Student: The target is sirohydrochlorin cobaltochelatase from Pseudomonadota: MQKRGLGIVLLAHGSRDIRWRAPVEAVARRVADRDASVEVRCAYLELSQPDLKTAVADLVAGGAQAVRIMPLFLGMGKHLREDLPRLLEEVRALHPQVPVELTPSVGEEPEVLELLARLALGS

The starting nanobody, numbered sequentially along its chain, is: QVQLVETGGGLVQPGGSLRLSCAASGFTFSLYGMGWARQVPGKGLEWVSYISSLGRTYYQSSVKGRFTISRDNAKSTVYLQMNSLKPEDTAVYYCARGGEYYTKPYDVSGFAYWGQGTQVTVSS

Modelled complex:
């Protein structure tokens, strides 16, 4: 995996409660601790700043050569499944020279599901 | 017109290795994830591996550690390096293209276009 020049956006639902951001920011810090060459931003679909477009623009302005968007959702309803691809298309249109990808959400990752199951059991 | 052409199949002994290649044309290769699936005799189509447009890799549990998917965007080619092959890996292997947007990398329902397949046979 080519990491230099990679920007990562952790995309979450937002909240008017600013403490809502703490888990998202904790993941971002862990990413940065593991690889200082990767730029990480947190972004929110609603109710909090920055939104996805702003976060990607900031990474691109900072020199990111590619952007990976990782949605931090356990579940995705039909509305969200339709909205994320459309939002990705809009972001790509704003930055046509920078590859932008959307990963599966965390709720679709087998390793995450296994981790959550182990935690629920206390193991 | 999307075209995917697999090569590199053949007969190999258990424990051996093969490298599959898939040459792609008719679309902007770098914008799409690519994957491999296989048709095992007596079973349905089975997802094997996927590589995203930016190089993140995904593997079925039965092949993780033995198979490596990679891509070369300059050559519009995706590869599957298969090591420590077992008789159970005998199948027709298909190259497949994922979606431009959000793709389900963990099953074949995320793939839209398919190659013709290449036979891999692991036998003494």
């Amino acid at each position: 995996m080519q990491k230099r020049g990679l920007g990562i956006v952790l995309l979450a639902h937002g909240s008017r409660d600013i403490r809502w951001r703490a888990p998202v920011e904790a993941v971002a810090r862990r990413v940065a601790d593991r690889d200082a060459s990767v730029e990480v931003r947190c972004a929110y679909l609603e109710l909090s700043q920055p939104d996805l477009k702003t976060a990607v623009a900031d990474l691109v302005a900072g020199g990111a050569q590619a952007v990976r968007i990782m949605p931090l959702f356990l579940g995705m309803g039909k509305h969200l499944r339709e909205d994320l691809p459309r939002l990705l298309e809009e972001v790509r249109a704003l930055h046509p020279q920078v590859p932008v990808e959307l990963t599966p959400s965390v709720g679709e990752e087998p390793e995450v599901l296994e981790l959550l199951a182990r935690l629920a059991l206390g193991s | 017109q999307v075209q995917l052409v697999e090569t590199g199949g053949g007969l190999v002994q258990p424990g051996g290795s093969l490298r599959l290649s898939c040459a792609a044309s008719g679309f902007t290769f770098s914008l799409y994830g690519m994957g491999w699936a296989r048709q095992v005799p007596g079973k349905g189509l089975e997802w094997v591996s996927y590589i995203s447009s930016l190089g993140r890799t995904y593997y079925q549990s039965s092949v993780k550690g033995r198979f490596t998917i990679s891509r070369d965007n300059a050559k519009s080619t995706v590869y599957l390096q298969m090591n420590s092959l077992k008789p159970e890996d005998t199948a027709v292997y298909y190259c497949a293209r994922g979606g431009e947007y959000y793709t389900k990398p963990y099953d074949v329902s995320g793939f839209a276009y398919w190659g013709q397949g290449t036979q891999v046979t692991v036998s003494s």

Tutor: All structures and outcomes here come from computation, not experiment.

Student: What happens with tryptophan in place of the binder's Arg56?

Tutor: Arg56, in CDR2, forms a salt bridge with target Glu109. The candidate ranks far lower than the start, which remains our reference. No reliable pose emerges, probably because a bulky neutral ring cannot replace the charge pairing.

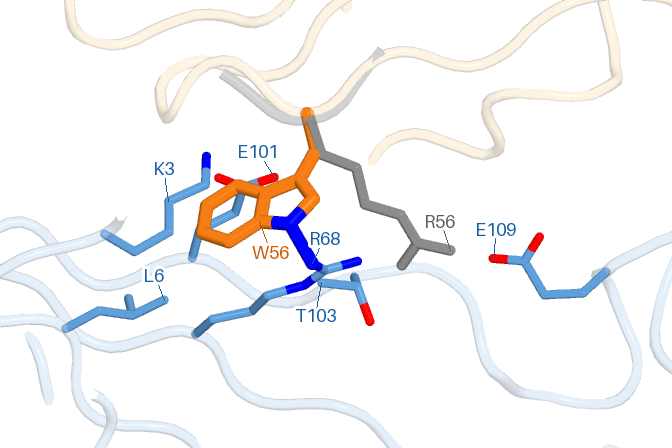
Tryptophan (orange) in place of Arg56 (gray), with target residues including Arg68 and Glu109 in blue. Each close-up shows one of several predicted models, with close polar atoms joined by dashes; the text goes by what most predictions agree on, which may be fewer bonds.

Student: And lysine in place of Leu54?

Tutor: This CDR2 leucine rests against target Ala66 and Glu101, and its backbone hydrogen-bonds to the latter. Predicted affinity is far lower, and the binder cannot be placed with confidence. The spot may need nonpolar packing that a charged side chain supplies poorly.

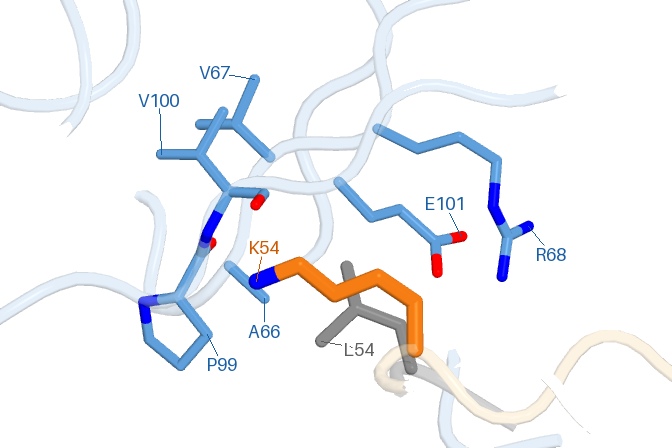
Lysine in place of Leu54, overlaid on the reference pose near target Ala66, Arg68 and Glu101.

Student: What about three swaps together: histidine in place of Gly55, leucine in place of Tyr101 and tyrosine in place of Lys104?

Tutor: Gly55 in CDR2 and Lys104 in CDR3 have no steady contacts, while Tyr101 in CDR3 lies against target Pro85 and Glu89, hydrogen-bonding to the glutamate. The modelled interaction gets stronger, so this becomes the reference. His55 hydrogen-bonds to the backbone of target Met1, Leu101 keeps only the Pro85 contact, and Tyr104 leans on target Glu108. Binder Glu100 loses its backbone bond to target Arg92, and binder Tyr102 stops packing against Glu108. No single swap can take the credit.

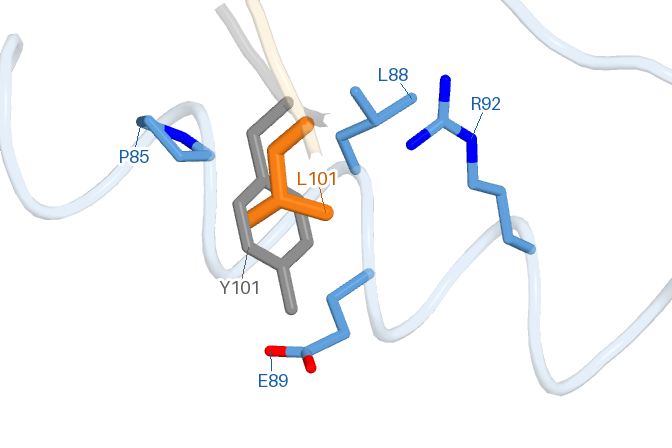
Leucine in place of Tyr101, beside target Pro85, Leu88, Glu89 and Arg92.

Student: How does asparagine in place of Leu54 fare?

Tutor: In this reference, the leucine touches target Ala66 and Glu101, with a backbone hydrogen bond to target Arg68. The swap is predicted to be very harmful, leaving no dependable pose. Asparagine is close to leucine in size, which points to polarity as the problem.

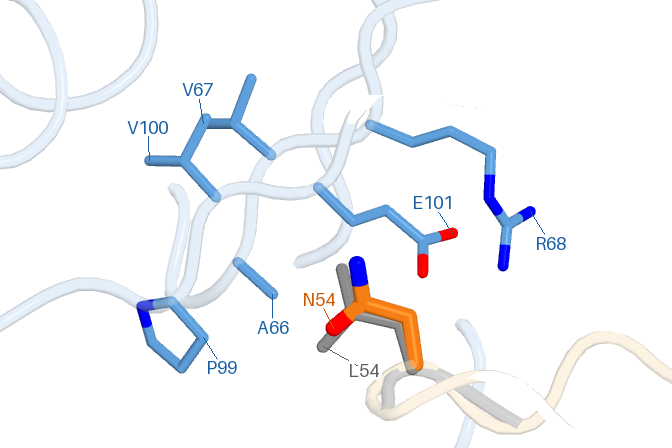
Asparagine in place of Leu54, overlaid on the reference pose near target Ala66, Arg68 and Glu101.

Student: And glutamine in place of Tyr106?

Tutor: This CDR3 tyrosine covers target Glu109 and Pro110 and hydrogen-bonds to Glu109. The modelled interaction gets much weaker, and the binder's placement becomes uncertain. Glutamine can also form hydrogen bonds, so the missing ring probably matters.

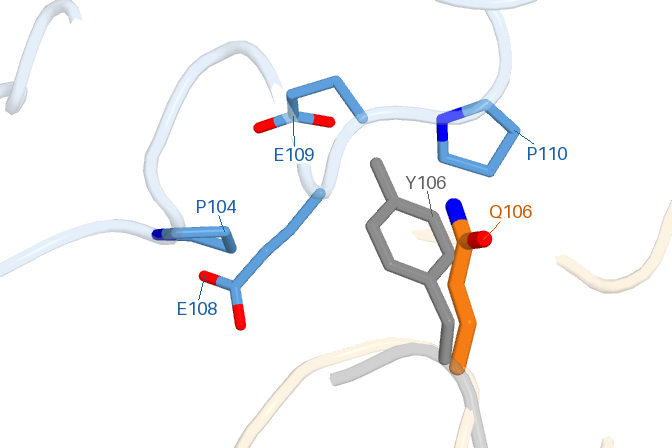
Glutamine in place of Tyr106, overlaid on the reference pose near target Glu109 and Pro110.

Student: What does arginine in place of Tyr58 do?

Tutor: Tyr58, in CDR2, only grazes target Thr103, Pro104 and Glu109. The candidate ranks far lower and has no trustworthy pose. Such light contacts do not explain so large a drop.

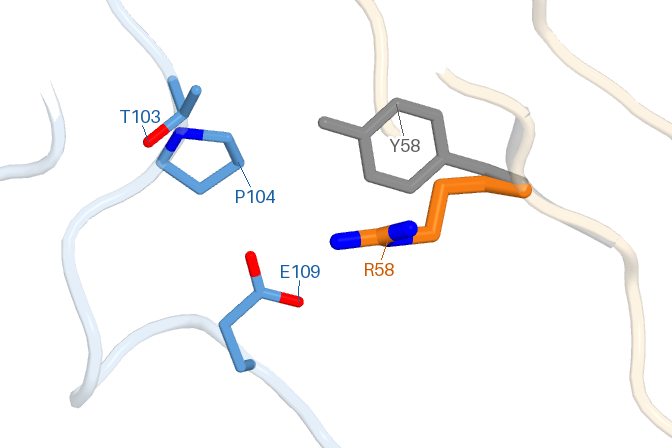
Arginine in place of Tyr58, overlaid on the reference pose near target Thr103, Pro104 and Glu109.

Student: What about phenylalanine in place of Tyr106?

Tutor: The tyrosine offers both packing against target Glu109 and Pro110 and a hydrogen bond to Glu109. Predicted affinity is lower, so tyrosine stays. Phenylalanine contacts target Pro104, Glu108, Glu109 and Pro110 but lacks the hydrogen bond. Together with the glutamine result, this suggests that ring and hydroxyl both contribute.

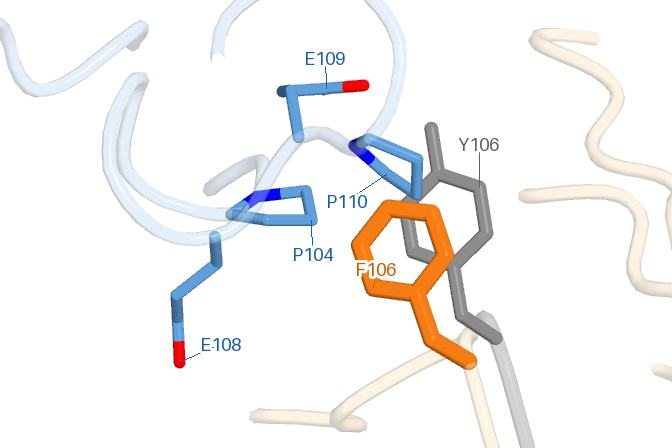
Phenylalanine in place of Tyr106, beside target Pro104, Glu108, Glu109 and Pro110.

Student: And leucine in place of Ser53?

Tutor: This CDR2 serine hardly reaches target Glu101. The modelled interaction gets much stronger, and the candidate becomes the reference. Leu53 settles against Glu101, while neighbouring Leu54 adds packing against target Arg68. Even charged residues have nonpolar stems, and the longer leucine probably covers that of the glutamate on this target strand.

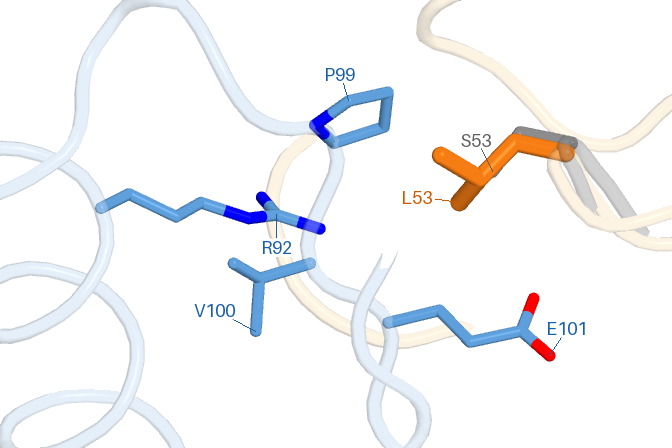
Leucine in place of Ser53, beside target Arg92, Pro99, Val100 and Glu101.

Student: How about arginine in place of Leu54?

Tutor: Leu54 now sits against target Ala66, Arg68 and Glu101, with backbone hydrogen bonds to the last two. Predicted affinity is far lower, with no convincing pose. As with lysine and asparagine, a polar side chain seems ill suited to packing against these strands.

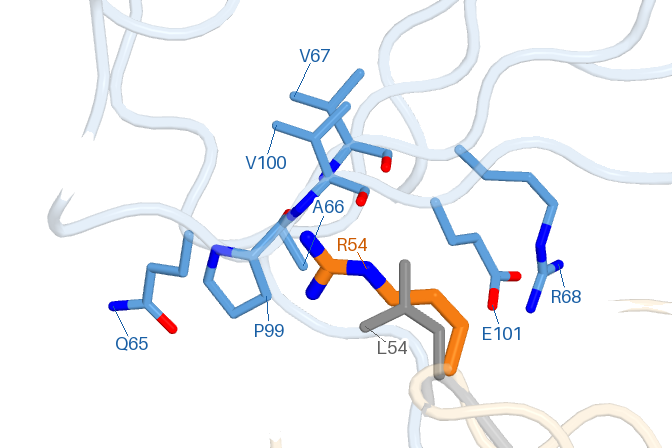
Arginine in place of Leu54, overlaid on the reference pose near target Ala66, Arg68 and Glu101.

Student: What happens with lysine back in place of Tyr104?

Tutor: The tyrosine leans on target Glu108. The swap is predicted to be harmless, but brings no gain, so the reference stands. Lysine finds no steady partner, binder Pro105 picks up contact with Glu108, and His55 shifts from target Met1 to Gln2. The ring at binder position 104 appears dispensable here.

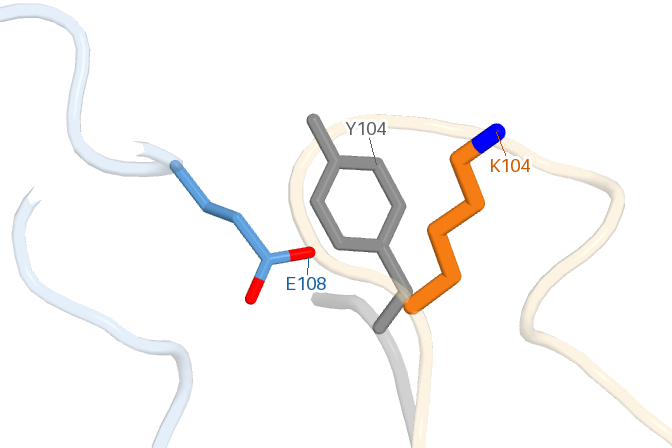
Lysine in place of Tyr104, near target Glu108.

Student: And phenylalanine in place of His55, tyrosine in place of Leu101 and asparagine in place of Tyr104, all together?

Tutor: His55 touches target Met1, Leu101 target Pro85 and Glu89, and Tyr104 target Glu108. The candidate ranks about level, and the reference is kept. Phe55 just brushes target Gln2, Tyr101 adds contact with target Leu88 and a hydrogen bond to Glu89, and Asn104 hydrogen-bonds to Glu108. These positions may be tolerant, or gains and losses may cancel.

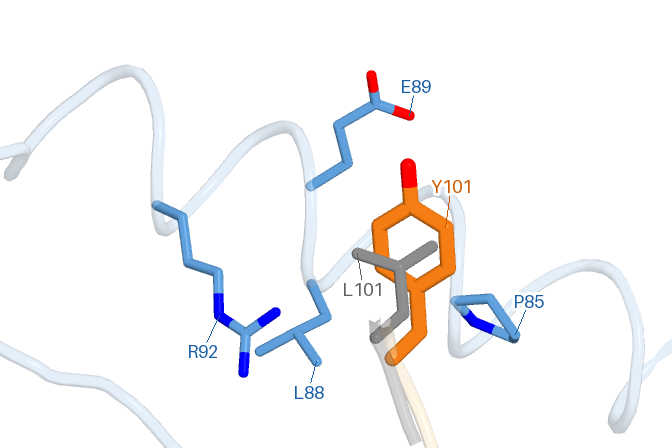
Tyrosine in place of Leu101, beside target Pro85, Leu88, Glu89 and Arg92.

Student: What does valine in place of Leu53 do?

Tutor: The leucine rests on target Glu101. The modelled interaction gets weaker. Valine scarcely meets that glutamate, and binder Tyr102 loses its hydrogen bond to target Glu108. Valine is nonpolar too, so its shorter reach is the likely cause.

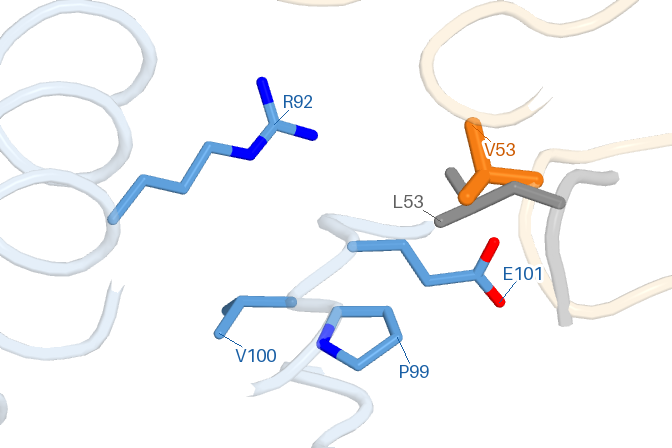
Valine in place of Leu53, near target Pro99, Val100 and Glu101.

Student: And asparagine in place of Leu53?

Tutor: Again, the leucine's partner is target Glu101. This candidate ranks far lower. Asparagine only skims target Arg92, Pro99, Val100 and Glu101. Leu54 loses its backbone bond to Glu101, although Arg56 gains contact with target Thr103. Binder position 53 seems to need both length and nonpolar character.

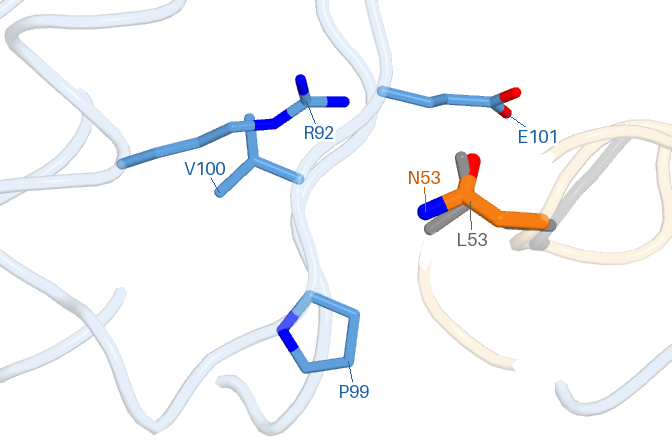
Asparagine in place of Leu53, near target Arg92, Pro99, Val100 and Glu101.

Student: How does valine in place of Leu101 fare?

Tutor: The leucine lies against Pro85 and Glu89 on a target helix. The swap is predicted to be helpful and joins the reference. Valine keeps both contacts, adds target Leu88 and makes a backbone hydrogen bond to target Arg92. Meanwhile, Tyr102 gives up its contact with target Pro104 and its bond to Glu108. The compact side chain may let CDR3 sit closer to the helix.

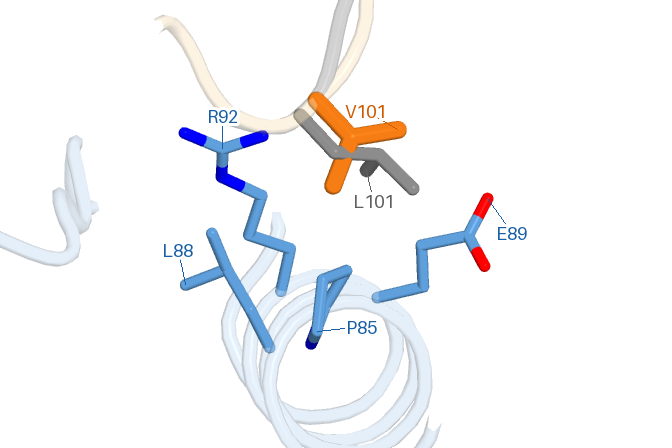
Valine in place of Leu101, beside target Pro85, Leu88, Glu89 and Arg92.

Student: What about combining methionine in place of Leu53, phenylalanine in place of Val101 and glycine in place of Tyr106?

Tutor: Leu53 touches target Glu101, Val101 makes those helix contacts, and Tyr106 engages target Glu109 and Pro110. Predicted affinity is far lower. Met53 contacts target Pro99 and Glu101, Phe101 keeps the helix packing without the Arg92 bond, and Gly106 has no steady contact, though Tyr58 now packs against and hydrogen-bonds to Glu109. Losing Tyr106 is a plausible cause given the earlier swaps there, but the three effects cannot be separated.

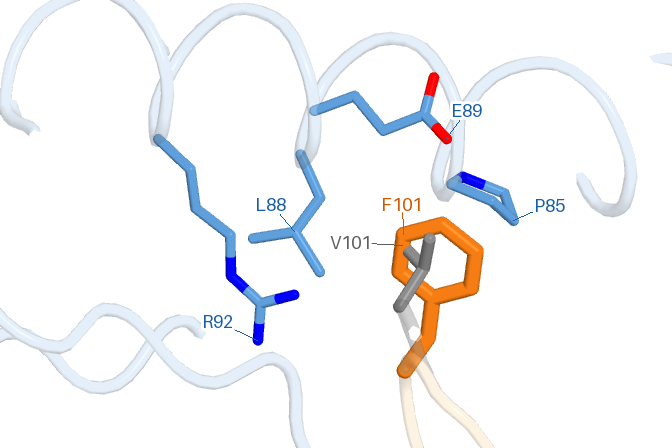
Phenylalanine in place of Val101, beside target Pro85, Leu88, Glu89 and Arg92.

Student: Which candidate ranks highest overall?

Tutor: The one carrying Leu53, His55, Val101 and Tyr104, which ranks far higher than the start and has a confidently predicted interface: QVQLVETGGGLVQPGGSLRLSCAASGFTFSLYGMGWARQVPGKGLEWVSYISLLHRTYYQSSVKGRFTISRDNAKSTVYLQMNSLKPEDTAVYYCARGGEVYTYPYDVSGFAYWGQGTQVTVSS

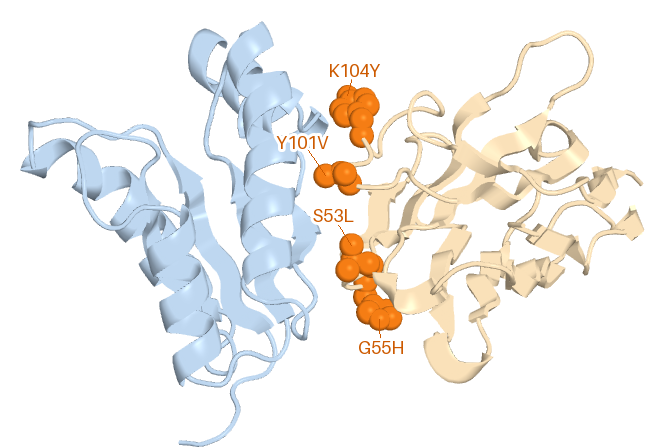
The final complex, with the target pale blue, the binder pale orange and side chains that differ from the start as orange spheres.

Student: So what does this target want from a binder?

Tutor: In CDR2, the predictions favor leucines at 53 and 54, packed against the target strands bearing Ala66, Arg68 and Glu101. They also favor Arg56 paired with target Glu109, and Tyr58 beside target Pro104. In CDR3, they favor compact valine at 101 against the helix, and tyrosine at 106, with its ring on target Glu109 and Pro110 and its hydrogen bond to Glu109.

Binder Ser52 hydrogen-bonds to target Glu101, and framework Lys64 pairs with target Glu111, though no swap tests either. Binder position 104, and perhaps 55, looks more forgiving. The predictions argue against polar or charged side chains at 54, short or polar ones at 53, tryptophan at 56, arginine at 58, and removing either the ring or the hydroxyl at 106.